A binder for this site on the tellurite resistance protein TerB, from Prevotellaceae, must cover a largely nonpolar helical surface while accommodating the charged side chains around it. Burying hydrocarbon is generally favorable, whereas removing a polar group from water is costly unless it finds a partner. The structures described here are computed, as is every judgment that a substitution strengthens, weakens or preserves binding.

Target sequence: MEKIIQVVRLMAKTGLFFASVDGIYQERERQYINDYVSGIEQIGDITPELKGEVYGTLNRKFTLDEIISDTRNLLDGFHEMERLSILKGIRSFITKVMNADGHVHPLEHENYKLWKLAFGLQ

Starting design, a 67-residue minibinder with two helices: SKEDEEEFEEKLEELAKAAKKLAKVIENNDPESEEGKKEFQKELKKFVKAQVNLRQFLKKVIKEENQ

A model of the two together, with the target as the first chain:
């Protein structure tokens, strides 16, 4: 149960990272995120826990190295035999995010190559 | 199963689309306009809902494998 929540949390964070080519943490964008996340309680089916997760994901820029580190930490909680299947699922998800609007930016593609290299994937 | 694999791909696609749209709204919308605020809240709700749906699907699949 807790492992499932952690997998989905990582996928959401990874998805937002690959959805943004150059990051969204210019000062104006950070203020925009802070103002709207504080109002998230008006969405009637969000728990305080999920609100905190969404806020933590949106309120700062993550690096590729942080995403890789988070992924390694997640995999440590799984049996060795499960790790490749999880990585393939995350890889499939990353490609869906990058291709969601029909165009892949060169920086998104470069980050994807580096992510795959970190885990020995093709 | 094959039906589970298709449902899994559907849930991943919905989360992927929601992540991309939310990122675009954050980057492009005017945060001071009421239209911008409403669109952000709408897309944020979709993003959260896609996460909940994926969690529920994975719980179902793991329960089926254990039985």
């Amino acid at each position: 149960m807790e492992k499932i929540i952690q997998v989905v949390r990582l996928m959401a964070k990874t998805g937002l990272f690959f959805a943004s080519v150059d990051g969204i943490y210019q000062e104006r964008e950070r203020q925009y995120i802070n103002d709207y996340v504080s109002g998230i309680e008006q969405i009637g089916d969000i728990t305080p826990e999920l609100k905190g997760e969404v806020y933590g994901t949106l309120n700062r820029k993550f690096t590729l190295d942080e995403i890789i580190s988070d992924t390694r930490n997640l995999l440590d909680g799984f049996h060795e035999m499960e790790r490749l299947s999880i990585l393939k699922g995350i890889r499939s998800f990353i490609t869906k995010v990058m291709n969601a609007d029909g165009h892949v930016h060169p920086l998104e593609h470069e980050n994807y190559k580096l992510w795959k290299l970190a885990f020995g994937l093709q | 199963s094959k039906e589970d694999e298709e449902e899994f791909e559907e849930k991943l696609e919905e989360l992927a689309k929601a992540a991309k749209k939310l990122a675009k709204v954050i980057e492009n919308n005017d945060p001071e306009s009421e239209e911008g605020k409403k669109e952000f809240q709408k897309e944020l709700k979709k993003f959260v809902k896609a996460q909940v749906n994926l969690r529920q699907f994975l719980k179902k699949v793991i329960k089926e494998e254990n039985q």

Residues of TerB are marked as the target's; all others belong to the binder.

## Trial 1: positions 23 and 47

Ala23→Val alters a helix 1 residue resting on target Ala19, and Phe47→Leu a helix 2 residue covering target Ala12 and Leu16. After both substitutions, the binder shows a predicted loss in affinity relative to the starting design, which is retained. Val23 adds target Leu16 and Ser20, but Leu47 no longer reaches target Ala12. Removing the ring may leave a gap, although this trial alone cannot separate the two effects.

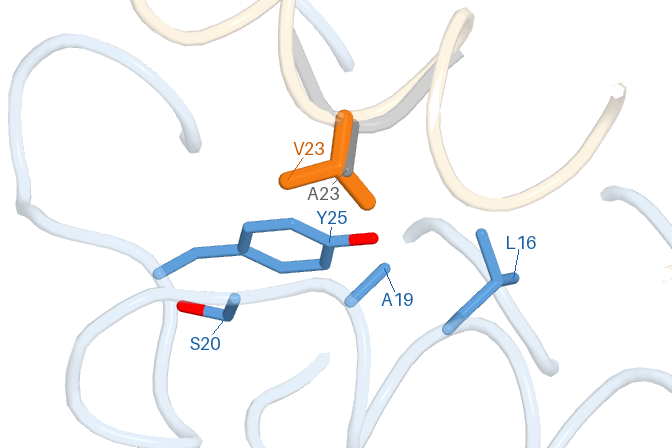
Ala23→Val, with the old side chain in gray, the new one in orange, and target Leu16, Ala19, Ser20 and Tyr25 in blue. Dashes in these pictures mark polar contacts in a single prediction; the discussion ignores those that don't recur across predictions.

## Trial 2: position 9

Glu9→Asn replaces a helix 1 carboxylate that forms a salt bridge with target Lys96. The computed outcome for engagement of the target is a loss, and the substitution is dropped. Asn9 finds no lasting partner, and Leu12 and Glu13 also lose their hold on target Lys96. Asparagine is probably too short to engage this lysine well.

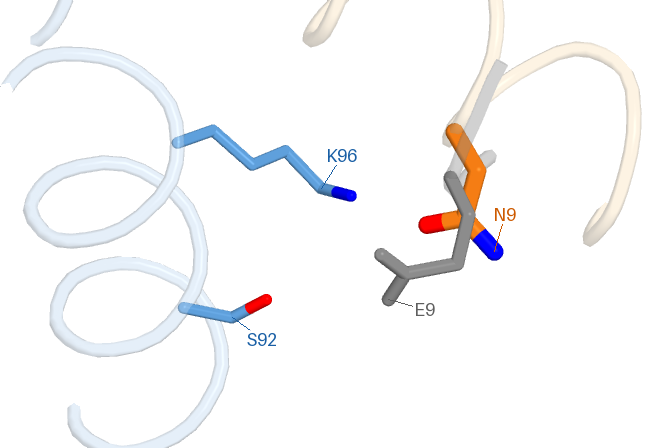
Glu9→Asn, with target Ser92 and Lys96.

## Trial 3: positions 12 and 19

In helix 1, Leu12→Arg replaces a residue lying against target Met11, Phe93 and Lys96, and Ala19→Val enlarges one facing target Gly15. Predicted binding holds steady, so the starting design stays. Arg12 gives up target Phe93, while Val19 adds target Leu16 and Val97. Packing gained at one position may offset packing lost at the other.

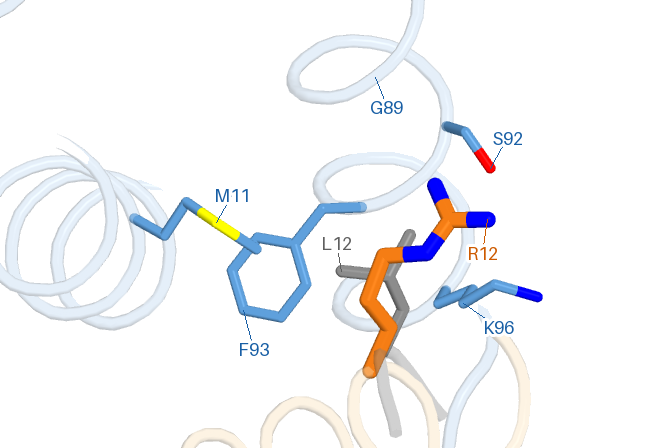
Leu12→Arg, with target Met11, Phe93 and Lys96.

## Trial 4: position 51

Gln51→Val changes a helix 2 residue in contact with target Val8 and Ala12. Introducing it is expected to lower binding, and it is not kept. Val51 only grazes these residues and target Leu50, and Phe40 and Leu44 lose contact with target Tyr36 and Ile40, respectively. Valine matches the nonpolar surroundings but seems too short to fill the space.

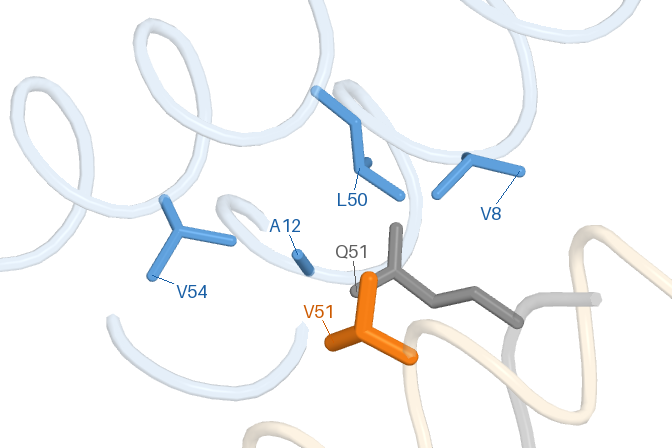
Gln51→Val, with target Val8, Ala12, Leu50 and Val54.

## Trial 5: position 23

Ala23→Val is now made alone, replacing the methyl group that meets target Ala19. With this substitution, the target is predicted to be held more tightly, and the variant becomes the best design so far. Val23 spans target Leu16, Ala19 and Ser20, plausibly burying surface that alanine leaves open. The result points to Phe47→Leu as the liability in trial 1.

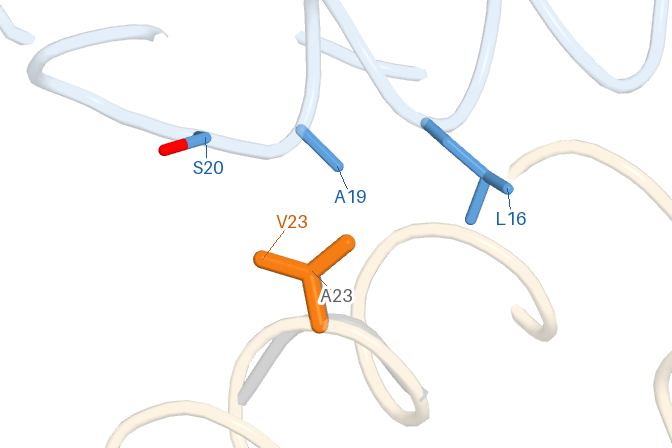
Ala23→Val, with target Leu16, Ala19 and Ser20.

## Trial 6: positions 13, 15, 30 and 40

Glu13→Asp and Leu15→Met in helix 1 accompany Asp30→Pro in the loop and Phe40→Tyr in helix 2. Beforehand, Glu13 pairs with target Lys96, Leu15 meets target Phe93, and Phe40 lies on target Tyr36, which Asp30 brushes. The variant is expected to keep the affinity of the best design so far and is not adopted. Met15 adds target Met11 and Ala12, and Tyr40 adds target Tyr32, but Asp13 loses the salt bridge and Pro30 has no stable contact. These changes may cancel.

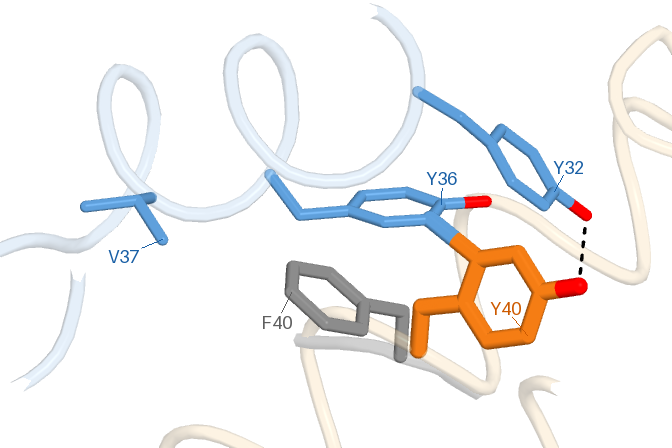
Phe40→Tyr, with target Tyr32, Tyr36 and Val37.

## Trial 7: positions 9 and 20

Glu9→Asn is combined with Lys20→Ile in helix 1. Glu9 pairs with target Lys96, while Lys20 lies along target Ala19, Ala100 and Asp101 and forms a salt bridge with target Glu108. After these substitutions, the binder shows a large predicted loss in affinity, and both are discarded. Ile20 contacts target Val97 and Ala100, but neither salt bridge survives. The drop exceeds that in trial 2, suggesting an added cost for removing the lysine.

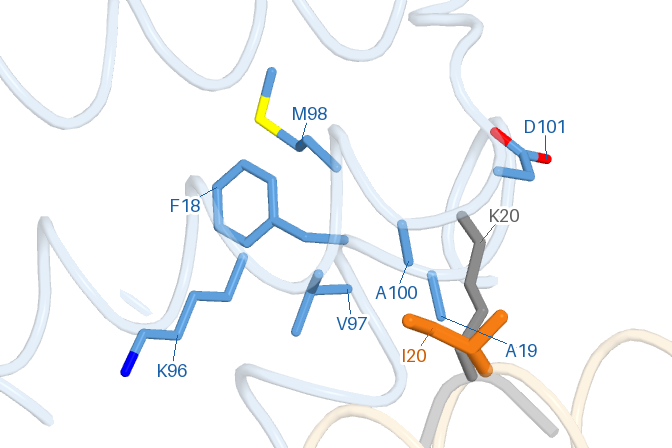
Lys20→Ile, with target Ala19, Val97, Ala100 and Asp101.

## Trial 8: positions 48 and 59

In helix 2, Val48→Leu extends a side chain touching target Ile46 and Val54, and Lys59→Gln neutralizes one beside target Met1 and Ile4. The modelled outcome for target engagement is an improvement, and both are carried forward. Leu48 additionally reaches target Leu50, Phe47 gains target Val54, and Gln59 keeps the lysine's partners. Fuller nonpolar packing around Leu48 is a likely explanation, though neither substitution is tested alone.

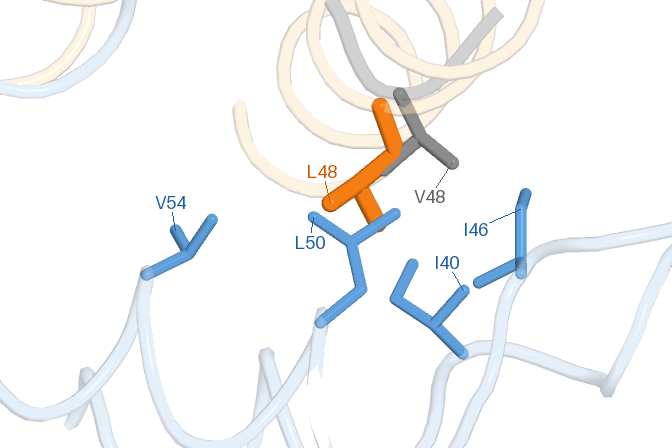
Val48→Leu, with target Ile40, Ile46, Leu50 and Val54.

## Trial 9: positions 9, 27, 51 and 55

Glu9→Gln and Glu27→Gln replace a salt-bridge partner of target Lys96 and a hydrogen-bond partner of target Ser20, respectively. In helix 2, Gln51→Met alters the contact with target Val8 and Ala12, and Arg55→Ile replaces a residue skimming target Ile4, Ile5, Val8 and Leu50. Predicted binding improves, and all four enter the best design so far.

Met51 adds target Leu50 and Val54, and Ile55 settles against target Ile5 and Val8. Gln9 hydrogen-bonds to target Ser92 and Lys96, whereas Gln27 loses its hydrogen bond. Methionine seems to supply the reach that valine lacks, and glutamine, unlike asparagine, preserves glutamate's length. The credit nevertheless belongs to the set.

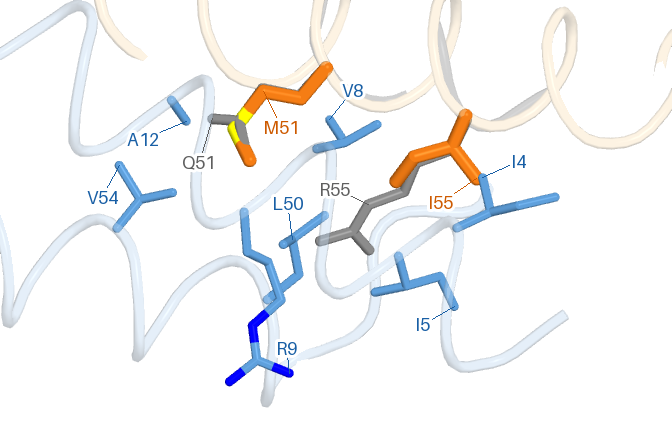
Gln51→Met and Arg55→Ile, with target Ile5, Val8, Ala12, Leu50 and Val54.

## Trial 10: positions 20 and 40

Lys20→Glu reverses the charge paired with target Glu108, and Phe40→Ile replaces a ring set among target Tyr32, Ile33, Tyr36 and Val37. With this pair, the target is predicted to be held far more weakly, so neither is kept. Glu20 loses the salt bridge and sits near the like charge of target Asp101, while Ile40 retains only target Tyr36. Repulsion and reduced packing may both contribute.

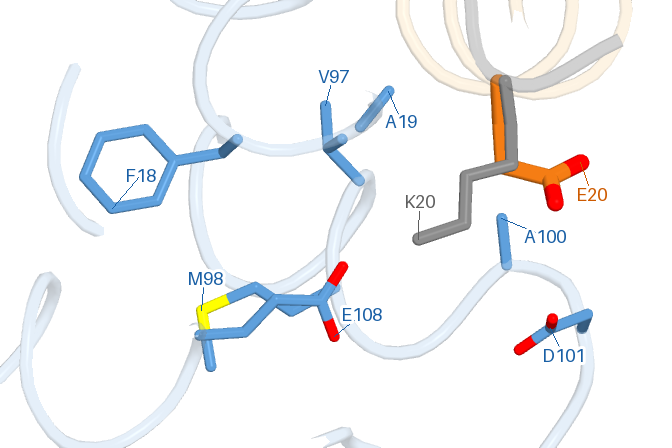
Lys20→Glu, with target Ala100, Asp101 and Glu108.

## Trial 11: positions 13 and 32

Glu13→Thr changes a residue now only marginally touching target Lys96, and Glu32→Gly a loop residue with no persistent contact. The variant is computed to match the affinity of the best design so far, which stands. Thr13 hydrogen-bonds to target Lys96, and Gly32 remains unengaged. The new bond may add little because Gln9 already serves that lysine.

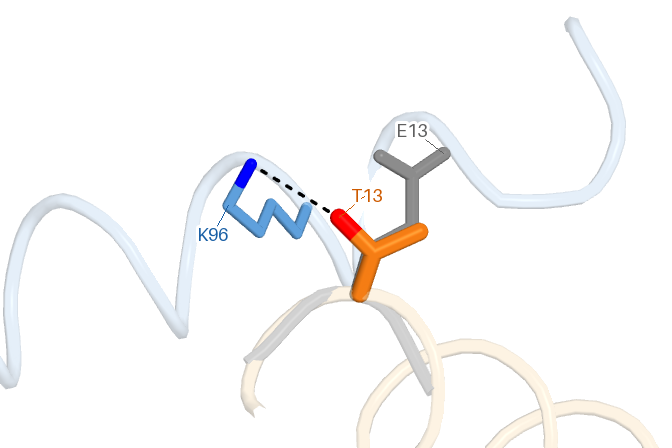
Glu13→Thr, with target Lys96.

## Trial 12: position 47

Phe47→Met replaces the ring covering target Ala12, Leu16 and Val54. After this substitution, the binder shows predicted parity in affinity with the best design so far, and Phe47 stays. Met47 keeps target Ala12 and Leu16, while Leu44 picks up target Val54. Since leucine misses target Ala12, reach may matter more here than aromaticity.

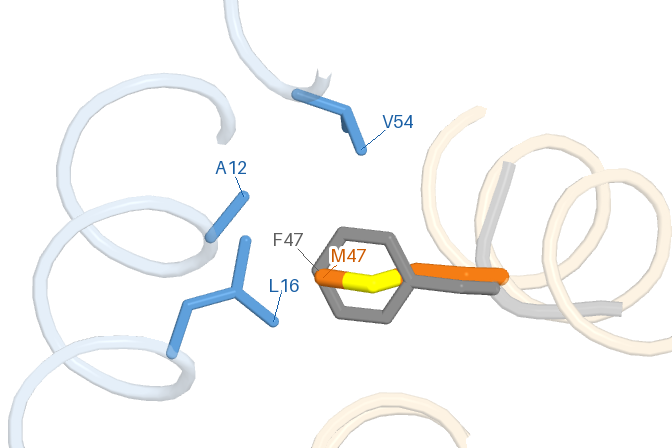
Phe47→Met, with target Ala12, Leu16 and Val54.

## Trial 13: position 31

Pro31→Leu alters a loop residue resting on target Arg28 and Tyr32. The computed outcome for target engagement is no change, and proline is retained. Leu31 keeps target Tyr32 and trades target Arg28 for target Glu29, apparently an even exchange.

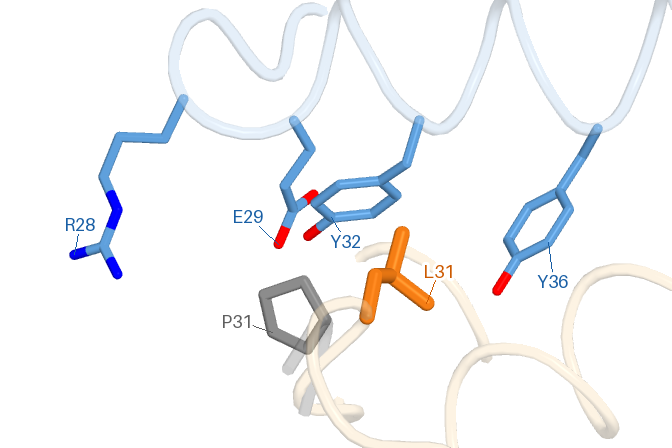
Pro31→Leu, with target Arg28, Glu29 and Tyr32.

## Trial 14: positions 13, 20, 22 and 23

Helix 1 receives Glu13→Ser, Lys20→Ile, Leu22→Val and Val23→Tyr. Glu13 grazes target Lys96, Lys20 pairs with target Glu108, Leu22 meets target Leu58, and Val23 covers target Leu16, Ala19 and Ser20. Introducing the set is expected to lower binding sharply, and it is rejected. Tyr23 hydrogen-bonds to the backbone of target Val21 but leaves target Leu16. Ser13 and Val22 make little or no contact, and Ile20 cannot form the salt bridge. That loss, shared with trial 7, is one plausible cause among several.

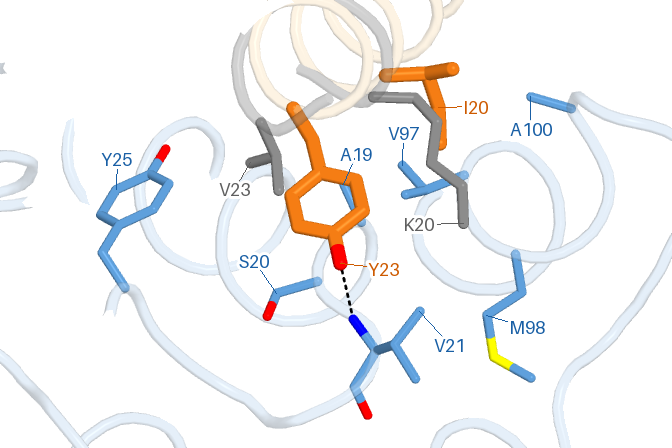
Lys20→Ile and Val23→Tyr, with target Ala19, Ser20, Val21, Val97 and Ala100.

## Trial 15: positions 27 and 45

Gln27→Leu replaces a helix 1 residue loosely touching target Ser20, Ile24 and Glu29, and Lys45→Met a helix 2 residue lying on target Ile43. With both, the target is predicted to be held about as tightly, and neither is carried forward. Leu27 meets target Gly23 and Tyr25, perhaps offset by Val23 losing target Leu16. Met45 preserves the contact with target Ile43, which presumably needs no charge.

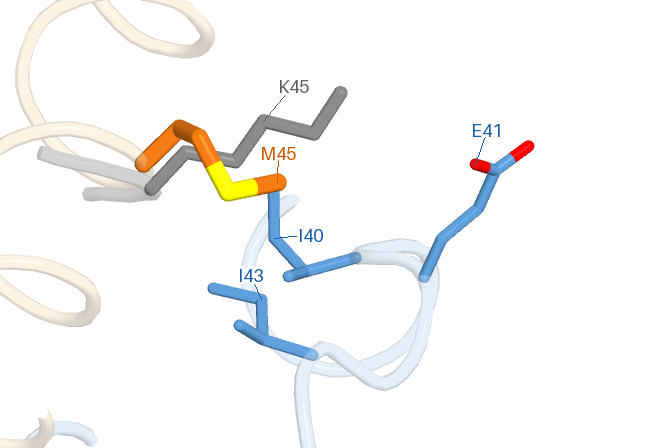
Lys45→Met, with target Ile40, Glu41 and Ile43.

## Trial 16: positions 17, 20, 31 and 55

Lys17→Arg, Lys20→Tyr, Pro31→Leu and Ile55→Val are made together. Lys17 brushes target Ala100, Lys20 pairs with target Glu108, Pro31 meets target Arg28 and Tyr32, and Ile55 contacts target Ile5 and Val8. The variant is predicted to lose much affinity and is set aside. Arg17 has no stable partner, Leu31 keeps only target Tyr32, and Val55 lies against target Ile4, Val8 and Leu50. Tyr20 hydrogen-bonds to target Asp101, probably a poor replacement for the salt bridge, though its effect is not isolated.

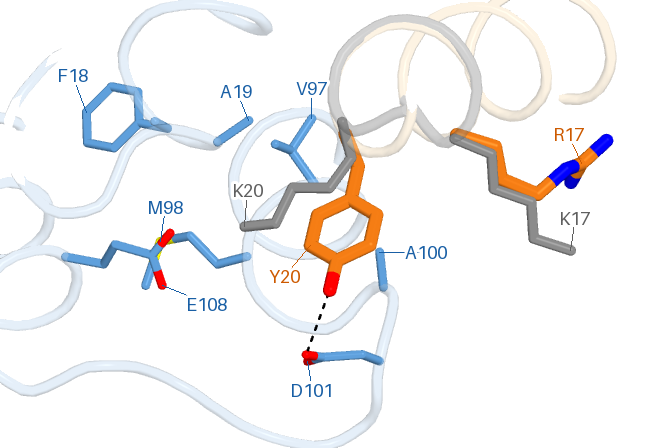
Lys20→Tyr and Lys17→Arg, with target Ala100, Asp101 and Glu108.

## Trial 17: positions 15, 20, 31 and 54

Leu15→Val, Lys20→Gly, Pro31→Leu and Leu54→Glu alter residues whose partners include target Phe93, Glu108, Tyr32 and Val8, respectively. Predicted binding worsens greatly, and none is kept. The binder cannot be placed reliably on the target, so contacts offer no explanation. On general grounds, glycine removes the charge and may destabilize helix 1, while glutamate is ill suited to a nonpolar partner.

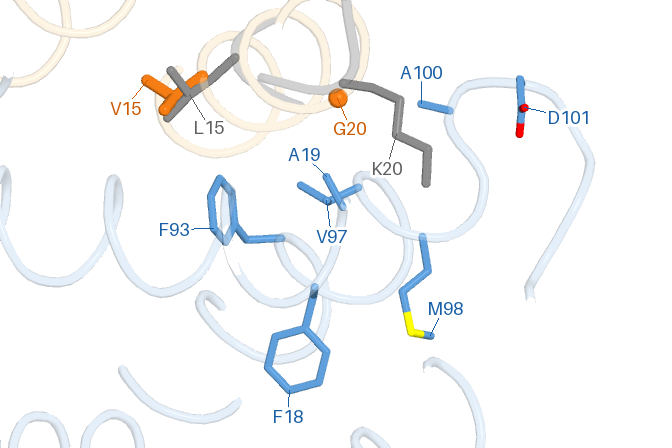
Lys20→Gly and Leu15→Val, with target Ala19, Phe93, Val97 and Ala100.

## The resulting design and the target's preferences

The overall best is the design from trial 9, which is confidently modelled on the target and predicted to bind far better than the starting design. It carries Glu9→Gln, Ala23→Val, Glu27→Gln, Val48→Leu, Gln51→Met, Arg55→Ile and Lys59→Gln.

Final sequence: SKEDEEEFQEKLEELAKAAKKLVKVIQNNDPESEEGKKEFQKELKKFLKAMVNLIQFLQKVIKEENQ

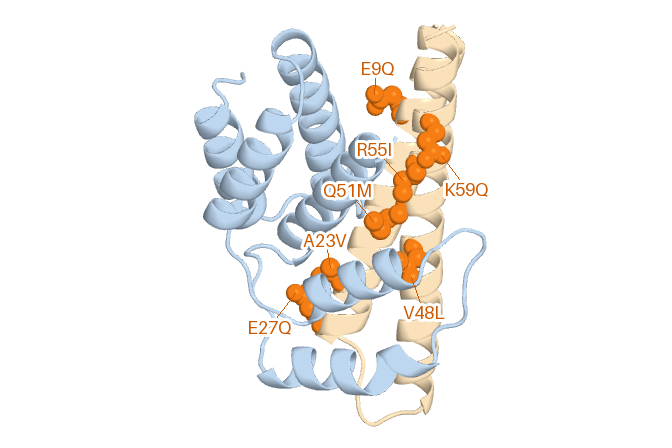
The final complex, with the target in pale blue, the binder in pale orange, and side chains that differ from the start as orange spheres.

The predictions favor a helix 2 face of nonpolar side chains with sufficient reach. Phe40 lies against target Tyr32 and Tyr36, phenylalanine or methionine at position 47 covers target Ala12 and Leu16, and Leu48, Met51 and Ile55 fill the surface around target Ile5, Val8, Leu50 and Val54. On helix 1, they favor valine at position 23, the only gain shown by a single substitution, and a polar residue at position 9 long enough to reach target Lys96. They also favor Lys20 opposite target Glu108: every variant lacking it fares far worse, although each carries other substitutions.

Positions 13, 27, 31, 32 and 45 appear more tolerant. The changes to avoid, as predicted, are shortening position 9 to asparagine or position 51 to valine, placing leucine at position 47, and removing or reversing the positive charge at position 20.